# Side-chain substitutions in a nanobody against a phage protein

The target is a phage protein from Eubacteriales.

Target sequence: MSQFNFTVSYLDANGQKHDQEIYLDSQDYKRHYEQNYSTLMQNYPPDQAEKHILATKKHYIEETLAHQFGSHTALEYDVAEMIDTLDRDIKGAL

Starting nanobody, numbered sequentially along the chain: QVQLVESGGGLVQAGGSLRLSCAASGRTSSILVVGWFRQAPGKERDIVAAIFLLADSTYYADSVKGRFTISRDNAKNTVYLQMNSLKPEDTAVYYCNAVFEGTVSGRFYASWGQGTQVTVSS

Predicted complex (target, then binder):
Amino acid sequence: MSQFNFTVSYLDANGQKHDQEIYLDSQDYKRHYEQNYSTLMQNYPPDQAEKHILATKKHYIEETLAHQFGSHTALEYDVAEMIDTLDRDIKGAL
Amino acid sequence: QVQLVESGGGLVQAGGSLRLSCAASGRTSSILVVGWFRQAPGKERDIVAAIFLLADSTYYADSVKGRFTISRDNAKNTVYLQMNSLKPEDTAVYYCNAVFEGTVSGRFYASWGQGTQVTVSS
Repeated sequence: MSQFNFTVSYLDANGQKHDQEIYLDSQDYKRHYEQNYSTLMQNYPPDQAEKHILATKKHYIEETLAHQFGSHTALEYDVAEMIDTLDRDIKGAL
Repeated sequence: QVQLVESGGGLVQAGGSLRLSCAASGRTSSILVVGWFRQAPGKERDIVAAIFLLADSTYYADSVKGRFTISRDNAKNTVYLQMNSLKPEDTAVYYCNAVFEGTVSGRFYASWGQGTQVTVSS
């Protein structure tokens, strides 16, 4: 199973908070980071490469949410939890 | 892609200052990381400083902390390395490197500039 659901919160036009389930695909996520790492490791220190990879993972998730909700919607979500879940699936821990 | 041109190198006395420029052209909105590296004769190319655009963070090698500052001007697509309190051991060819996302999502590439010589006399 490569598709995982998460809860995202947003405010509507009246300022009321809503929760919504969204889906992220772990294989799409993997494709966005898999080759990035080798490029960075050629020249940058591993600890700096890991910081960049984390930022790339966050960027992928946030762009995916922006496409689903529109870029003007204020969202609340736990990106660290999303990354943990997707990373565990890719590494076979789930 | 992305093309990089360094400038600002030269000869300077110890204790002096130089500002290096790395001007980017091409698909500059796809750039994610810009780094400054240096290579002295007979030595490996070493990282000096980097700016991580997505993480909004900077990195400095221990040997340059407090003396060098990396910064950028988005309007000019240019990254700078301000080098203060220069020492003879800072003598090297300085290169900039950009890591960018290609047109295929999830594919990342790097480009190097041609290098600029910095010589610090004692």

However plausible they seem, the structures and binding effects described here are computed predictions, not measurements.

## 1. G35A/L54Y/Y59F

In the starting binder, the Gly35 backbone hydrogen-bonds to target Tyr44, Leu54 rests against target Ala55, Thr56 and His59, and Tyr59 lies against target Pro45 and Gln48.

With G35A/L54Y/Y59F, the binder is predicted to hold the target less tightly, so the starting sequence remains the working design. No reliable pose emerges, and the three effects cannot be separated.

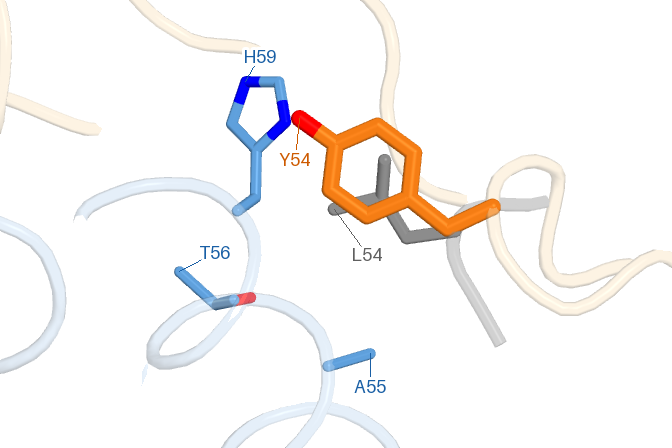
L54Y is shown with the old side chain in gray, the new one in orange, and target Ala55, Thr56 and His59 in blue. In every panel, a dashed line is a polar contact in that particular model; only those that persist from model to model count as bonds in the text.

## 2. T58M/R107E/F108L

Binder Thr58 has no lasting target contact. In CDR3, Arg107 touches and hydrogen-bonds to target Gln35, while Phe108 meets target Asn36 and makes a backbone hydrogen bond to target Thr39.

This mutant looks like an improvement in the prediction and becomes the working design. None of the new residues holds a contact, but binder Glu101 now touches and hydrogen-bonds to target His32, and binder Tyr109 meets target Gln35. The benefit may come from a rearranged CDR3.

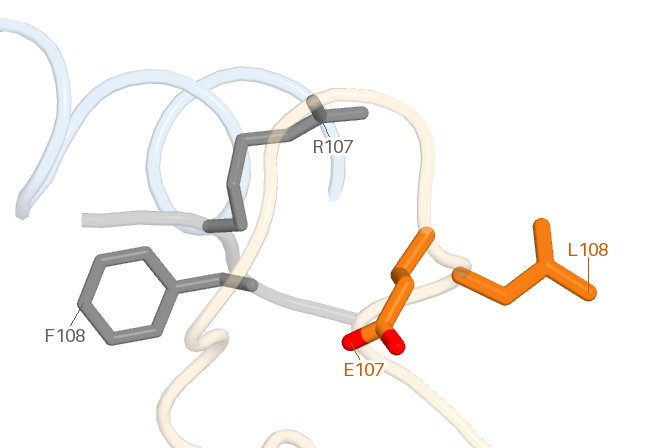
F108L and R107E are shown with the old binder laid onto the new pose and no target residue near enough to draw.

## 3. L32R/N97K/G106R

Binder Leu32 leans on target His52, Asn97 both touches and hydrogen-bonds to target Tyr44, and Gly106 grazes target Gln35.

This variant is one to drop: predicted binding is far worse. No dependable pose remains. A long, charged lysine may fit poorly where the compact asparagine meets the tyrosine, though the other substitutions could contribute.

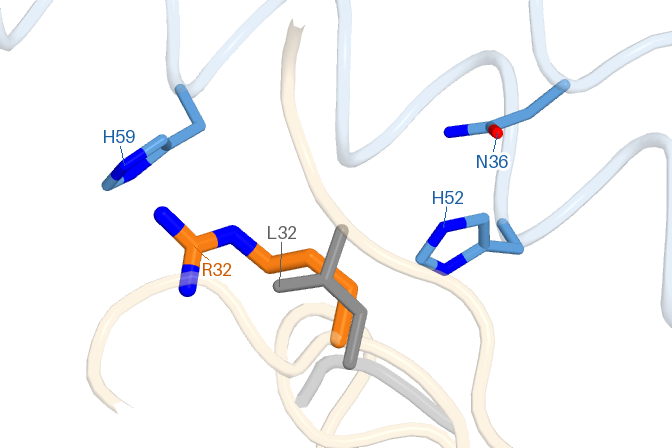
L32R is shown with target Asn36, His52 and His59.

## 4. L32T/G106R/L108F

Binder Leu32 again starts against target His52, and Gly106 at the edge of target Gln35. Leu108 has no stable partner.

With L32T/G106R/L108F, the binder is predicted to bind more tightly, and all three are carried forward. Thr32 hydrogen-bonds to target His52, while Arg106 and the restored Phe108 make no lasting contact. A small hydroxyl-bearing side chain suits a histidine neighbor, but its share of the gain is not isolated.

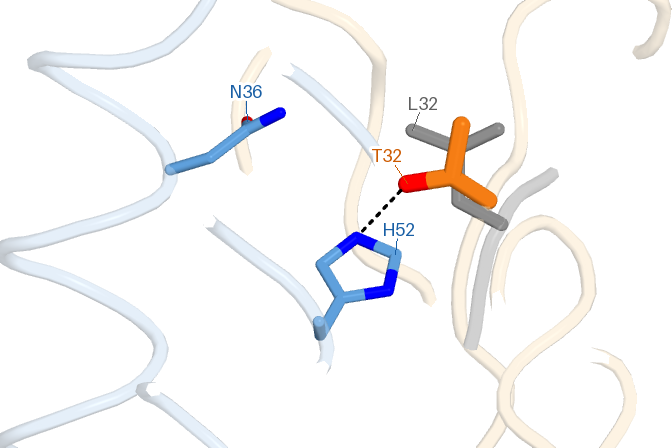
L32T is shown with target Asn36 and His52.

## 5. V33F/F52Y/T103W

Binder Val33 and Phe52 both sit against target Tyr44 and His52, with Phe52 also reaching target Gln48. Thr103 brushes target Arg31.

The mutant looks like a large step backward in predicted binding and is set aside. It cannot be placed reliably on the target. Enlarging two side chains beside the same tyrosine may overcrowd it.

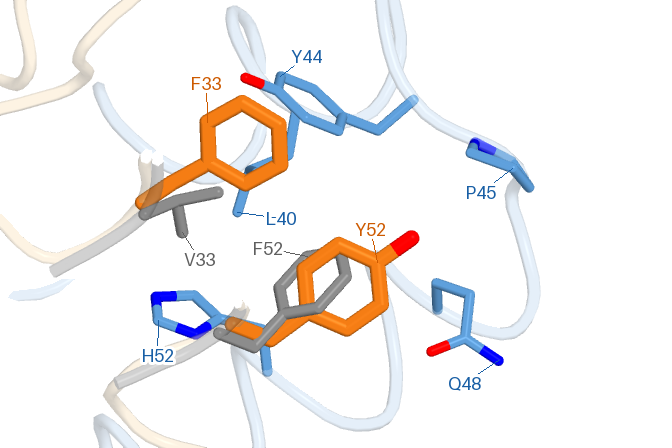
F52Y and V33F are laid onto the earlier pose beside target Leu40, Tyr44, Pro45, Gln48 and His52.

## 6. V34T/F52G/F100L

Binder Val34 only just reaches target Tyr44, Phe52 covers target Tyr44, Gln48 and His52, and the Phe100 backbone hydrogen-bonds to target Asn36.

This variant is dropped, with far worse computed binding and no trustworthy pose. Glycine removes the entire ring at position 52, which plausibly leaves a hole in the interface, although the other two changes may also matter.

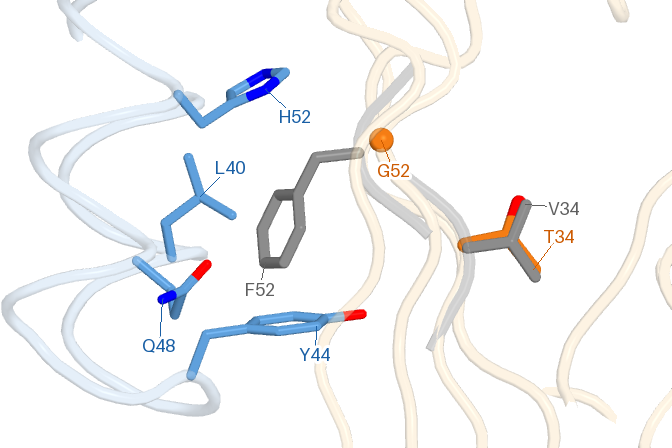
F52G and V34T are laid onto the earlier pose beside target Leu40, Tyr44, Gln48 and His52.

## 7. A50R/F52Y/V99P

Binder Ala50, Phe52 and Val99 all touch target Tyr44. Phe52 also meets target Gln48 and His52, and Val99 meets target Asn36 and Leu40.

With A50R/F52Y/V99P, the binder is expected to bind far less tightly, and the working design stands. The pose is uncertain. Arginine needs much more room than alanine, tyrosine adds a hydroxyl, and proline constrains the backbone, so any of them could distort the pocket around Tyr44.

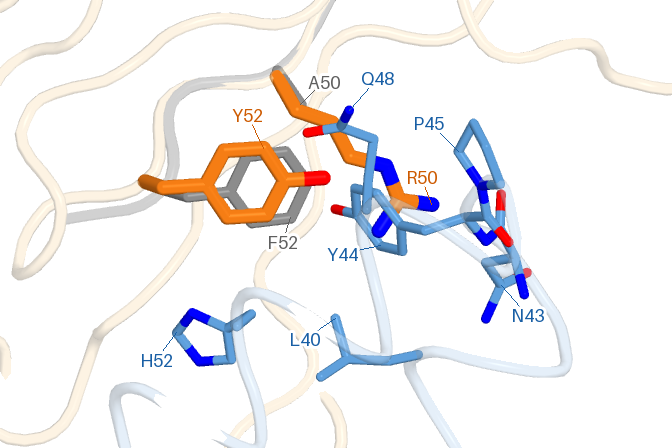
F52Y and A50R are laid onto the earlier pose beside target Leu40, Asn43, Tyr44, Pro45, Gln48 and His52.

## 8. G35E

Binder Gly35 has no side chain and hydrogen-bonds to target Tyr44 through its backbone.

Frankly, the G35E mutant looks like a major setback in the prediction, and it is not kept. Glu35 both touches and hydrogen-bonds to Tyr44, and new contacts form elsewhere, including binder Tyr59 with the same ring. However, binder Val33 loses Tyr44, and binder Phe37 loses both Tyr44 and target Asn43. Glycine probably leaves the space in which the tyrosine sits. A new side chain can make contacts of its own while spoiling its neighbors' fit.

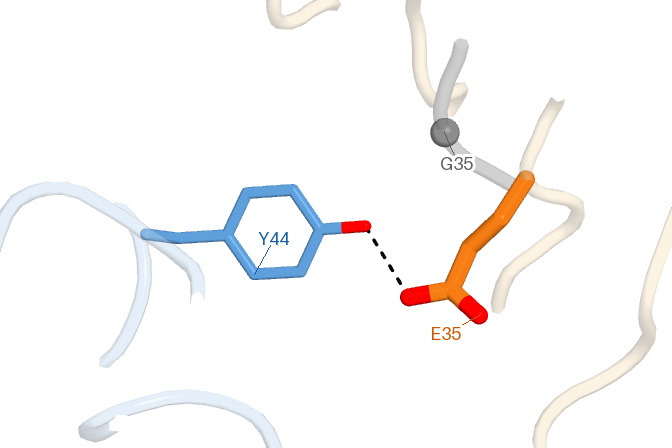
G35E is shown with target Tyr44.

## 9. A110G

Binder Ala110, in CDR3, makes only glancing contact with target Thr39.

The A110G variant is dropped, as it is predicted to bind worse. Gly110 has no persistent contact. So small a change in contacts hardly explains the result, though glycine may make the loop more flexible.

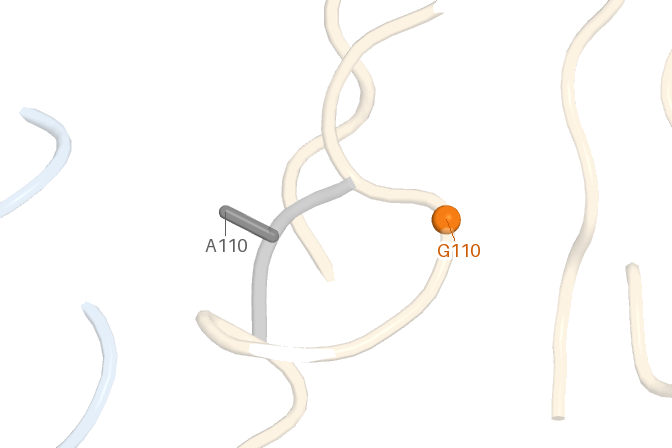
A110G is shown with the old binder laid onto the new pose and no target residue near enough to draw.

## 10. G102R

Binder Gly102, also in CDR3, skims target His32 and Asn36.

With G102R, modelled binding is weaker, so glycine stays. Arg102 finds no stable partner. Binder Val99 and Phe108 gain contacts, but binder Phe100 loses its backbone bond to target Asn36, Glu101 its packing against target His32, and Leu54 its contact with target Ala55. The arginine seems to shift the loop without contributing anything itself.

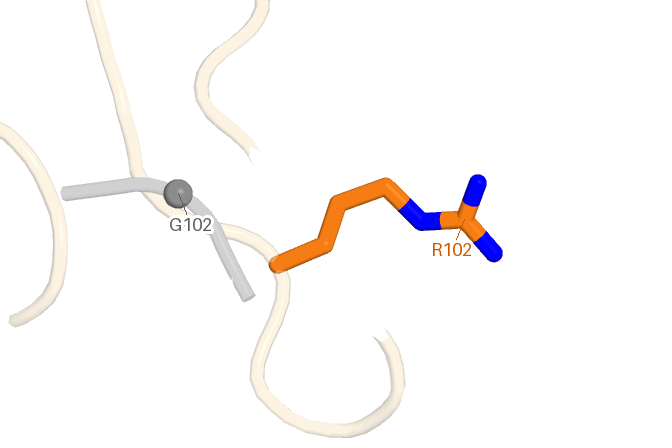
G102R is shown with the old binder laid onto the new pose and no target residue within drawing range.

## 11. V99G/F100Y/E101D

Binder Val99 nestles against target Asn36, Leu40 and Tyr44, the Phe100 backbone bonds to target Asn36, and Glu101 rests on target His32.

This mutant looks like a large step backward in the prediction and is discarded. No convincing pose is found. Removing the valine side chain and shortening the glutamate could both loosen this stretch of CDR3, but neither is tested alone.

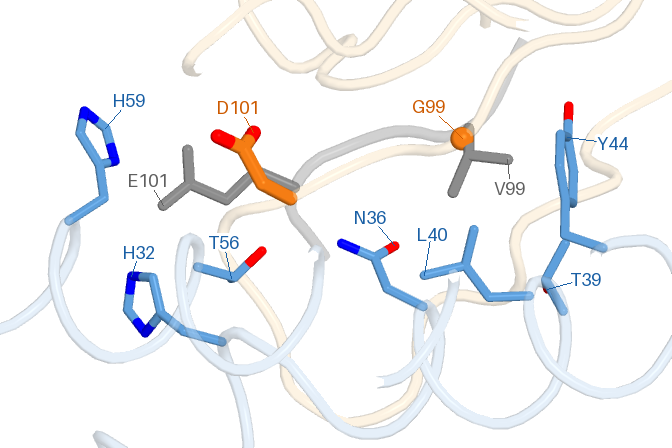
E101D and V99G are laid onto the earlier pose beside target His32, Asn36, Thr39, Leu40, Tyr44, Thr56 and His59.

## 12. F100W

Binder Phe100 engages target Asn36 through a backbone hydrogen bond, with no steady contact from its ring.

The F100W variant is a keeper: it is predicted to bind far better and becomes the working design. Trp100 itself has no lasting target contact. Instead, binder Arg106 settles against target Tyr60, Glu107 against target Gln35, and Phe108 against target His32. Meanwhile, binder Thr32 and Val33 let go of target His52, and Leu54 of target Thr56. The larger ring probably acts indirectly, shaping CDR3 so that other side chains meet the target's helices.

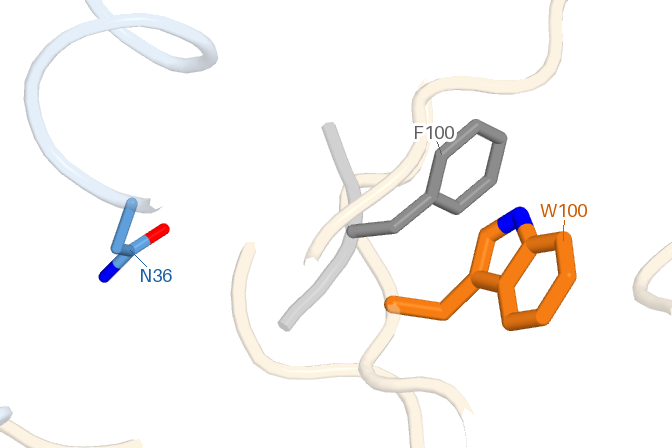
F100W is shown with target Asn36.

## 13. F52Q/Y59L/N97F

Binder Phe52 touches target Tyr44, Gln48 and His52, Tyr59 touches target Pro45 and Gln48, and Asn97 lies against target Tyr44 and hydrogen-bonds to it.

With F52Q/Y59L/N97F, predicted binding is far weaker, and none is retained. The binder adopts a different pose, with Gln52 on target Tyr37, Leu59 on target Ser38 and Met41, and Phe97 on target Met41 and Pro46. The move suggests that the pocket for Tyr44 no longer fits it.

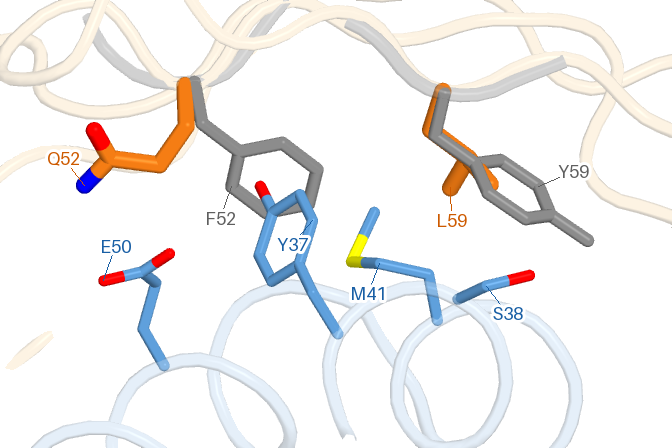
F52Q and Y59L are shown with target Tyr37, Ser38, Met41 and Glu50, the old binder laid onto the new pose.

## 14. Y59L/R106F/F108T

Binder Tyr59 meets target Pro45 and Gln48. Arg106 lies along target Tyr60, hydrogen-bonding to its backbone and to target Thr64. Phe108 sits among target His32, Gln35, Asn36, Thr39 and Thr56, with backbone bonds to Gln35 and Thr39.

The mutant looks like a severe loss in computed binding and is rejected. Leu59 keeps the same partners. Phe106 touches target Tyr60 and Glu63 but lacks arginine's hydrogen bonds. Thr108 stays against target Gln35, Asn36 and Thr39 and bonds to Asn36, yet no longer reaches His32 or Thr56. Losing both the polar tip at 106 and the ring at 108 is a likely cause.

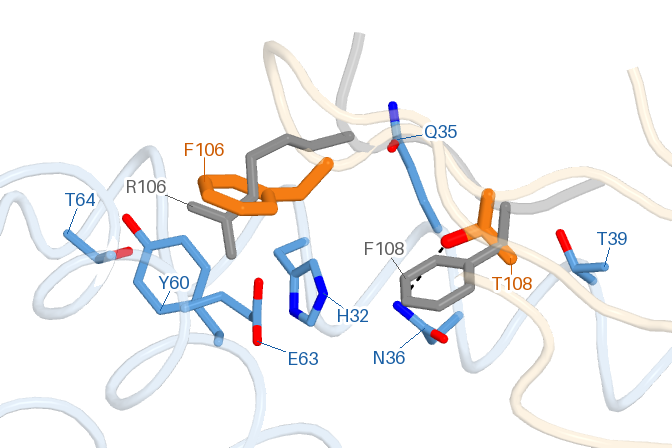
F108T and R106F are shown with target His32, Gln35, Asn36, Thr39, Tyr60, Glu63 and Thr64.

## 15. N97R/R106L/E107D

Binder Asn97 hydrogen-bonds to target Tyr44, Arg106 holds target Tyr60 and Thr64, and Glu107 leans on target Gln35.

This variant is dropped, with far worse predicted binding. Arg97 bonds to target Asn43 instead of Tyr44, while Leu106 and Asp107 have no stable partners. Binder Gly35 also loses its bond to Tyr44, and Ile47 its contact with target Pro45. Both the tyrosine pocket and the CDR3 contacts appear disturbed.

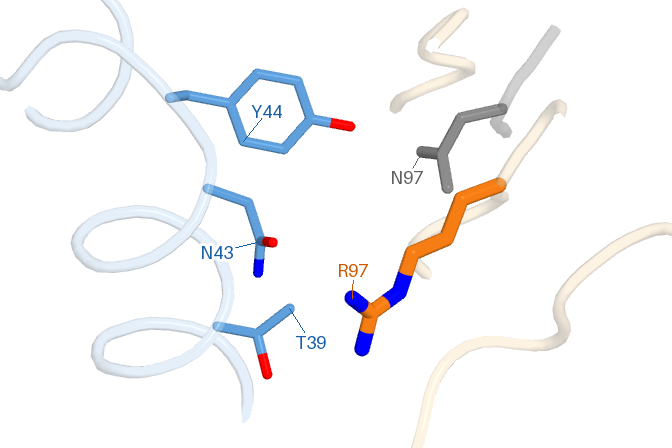
N97R is shown with target Thr39, Asn43 and Tyr44.

## 16. F52I/N97S/R106K

Binder Phe52 and Asn97 both line the pocket for target Tyr44, while Arg106 bonds to target Tyr60 and Thr64.

With F52I/N97S/R106K, the binder is predicted to bind far less tightly, so the working design is unchanged. The pose shifts: Ile52 meets target Tyr37, Ser97 grazes target Pro46, and Lys106 touches target Leu54 and Ile83 and forms a salt bridge with target Asp84. Each substitution preserves broad chemical character, which suggests that shape matters too.

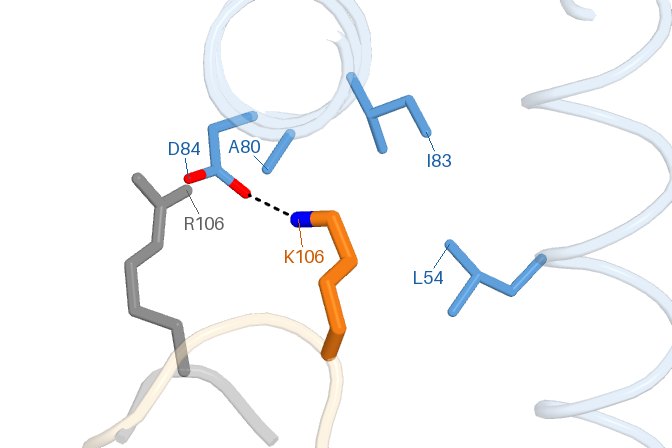
R106K is shown with target Leu54, Ala80, Ile83 and Asp84, the old binder laid onto the new pose.

## 17. N97V/R106W/E107L

Binder Asn97 bonds to target Tyr44, Arg106 bonds to target Tyr60 and Thr64, and Glu107 touches target Gln35.

The mutant looks like a large step backward in modelled binding and is left behind. It has no well-defined pose. Three polar side chains become largely hydrophobic, probably sacrificing the hydrogen bonds at 97 and 106.

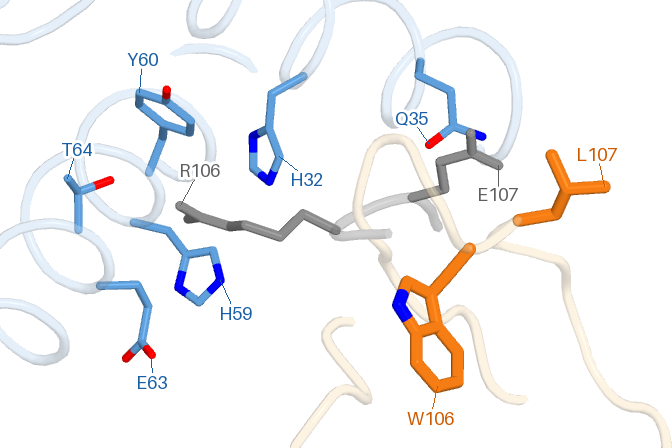
R106W and E107L are laid onto the earlier pose beside target His32, Gln35, His59, Tyr60, Glu63 and Thr64.

## 18. F108L

Binder Phe108 contacts target His32, Gln35, Asn36, Thr39 and Thr56, and its backbone bonds to Gln35 and Thr39.

The F108L variant is dropped, since predicted binding is far worse. Leu108 makes backbone bonds to target Asn36 and Thr39 but packs only against Asn36, and binder Glu101 loses its hydrogen bonds to target His32 and His59. Leucine apparently cannot span the surface that the flat ring covers. The same substitution is part of the gain in variant 2, where Phe108 starts with much less contact, so the ring's value seems to depend on how the loop is arranged.

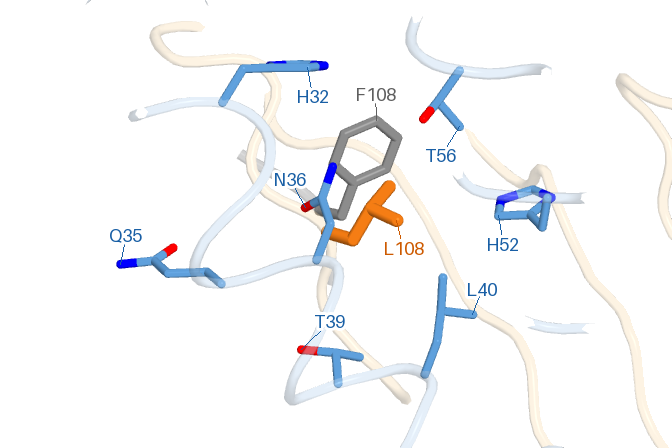
F108L is shown with target His32, Gln35, Asn36, Thr39, Leu40, His52 and Thr56.

## The final design

The best design overall is variant 12, predicted to bind far better than the start. It carries L32T/T58M/F100W/G106R/R107E, accumulated through variants 2, 4 and 12, with position 108 back at phenylalanine. Its interface is predicted with confidence.

Final sequence: QVQLVESGGGLVQAGGSLRLSCAASGRTSSITVVGWFRQAPGKERDIVAAIFLLADSMYYADSVKGRFTISRDNAKNTVYLQMNSLKPEDTAVYYCNAVWEGTVSREFYASWGQGTQVTVSS

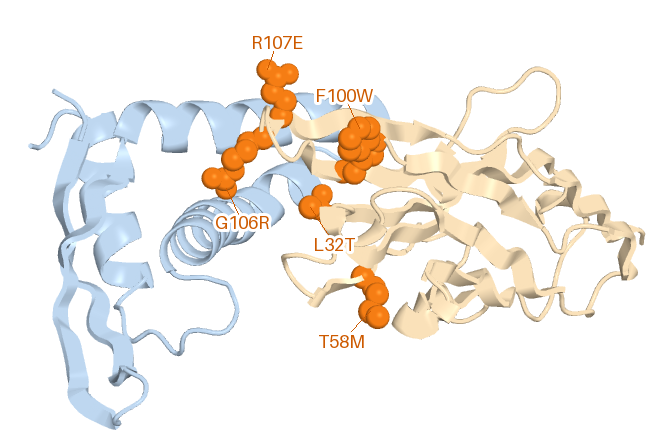
The final complex is shown with the target in pale blue, the binder in pale orange, and side chains that differ from the start as orange spheres.

## What this target wants from a binder

The predictions favor a close-fitting pocket around target Tyr44 and its neighbors Asn43 and Pro45. Binder Val33, Phe37, Ile47, Ala50, Phe52 and Val99 supply hydrophobic walls, Gly35 leaves room and offers a backbone hydrogen bond, and Asn97 adds a compact polar partner. Binder Tyr59 and Trp112 cover the rim. Every variant that changes position 35, 52 or 97 fares worse, though only 35 is tested alone.

They also favor a CDR3 that lies against the target's helices. This calls for an aromatic ring at 108, arginine at 106 to bond with target Tyr60 and Thr64, and glutamate at 101 to reach target His32 and His59. Tryptophan at 100 appears to support the arrangement indirectly. Single substitutions back the choices at 100 and 108, while those at 101 and 106 rest on contacts and combined changes.

The predictions argue against adding bulk or charge to the Tyr44 pocket, stripping its walls, or shrinking Phe108 once the loop has settled. Even lightly engaged CDR3 positions deserve care, since arginine at 102 and glycine at 110 each weaken predicted binding.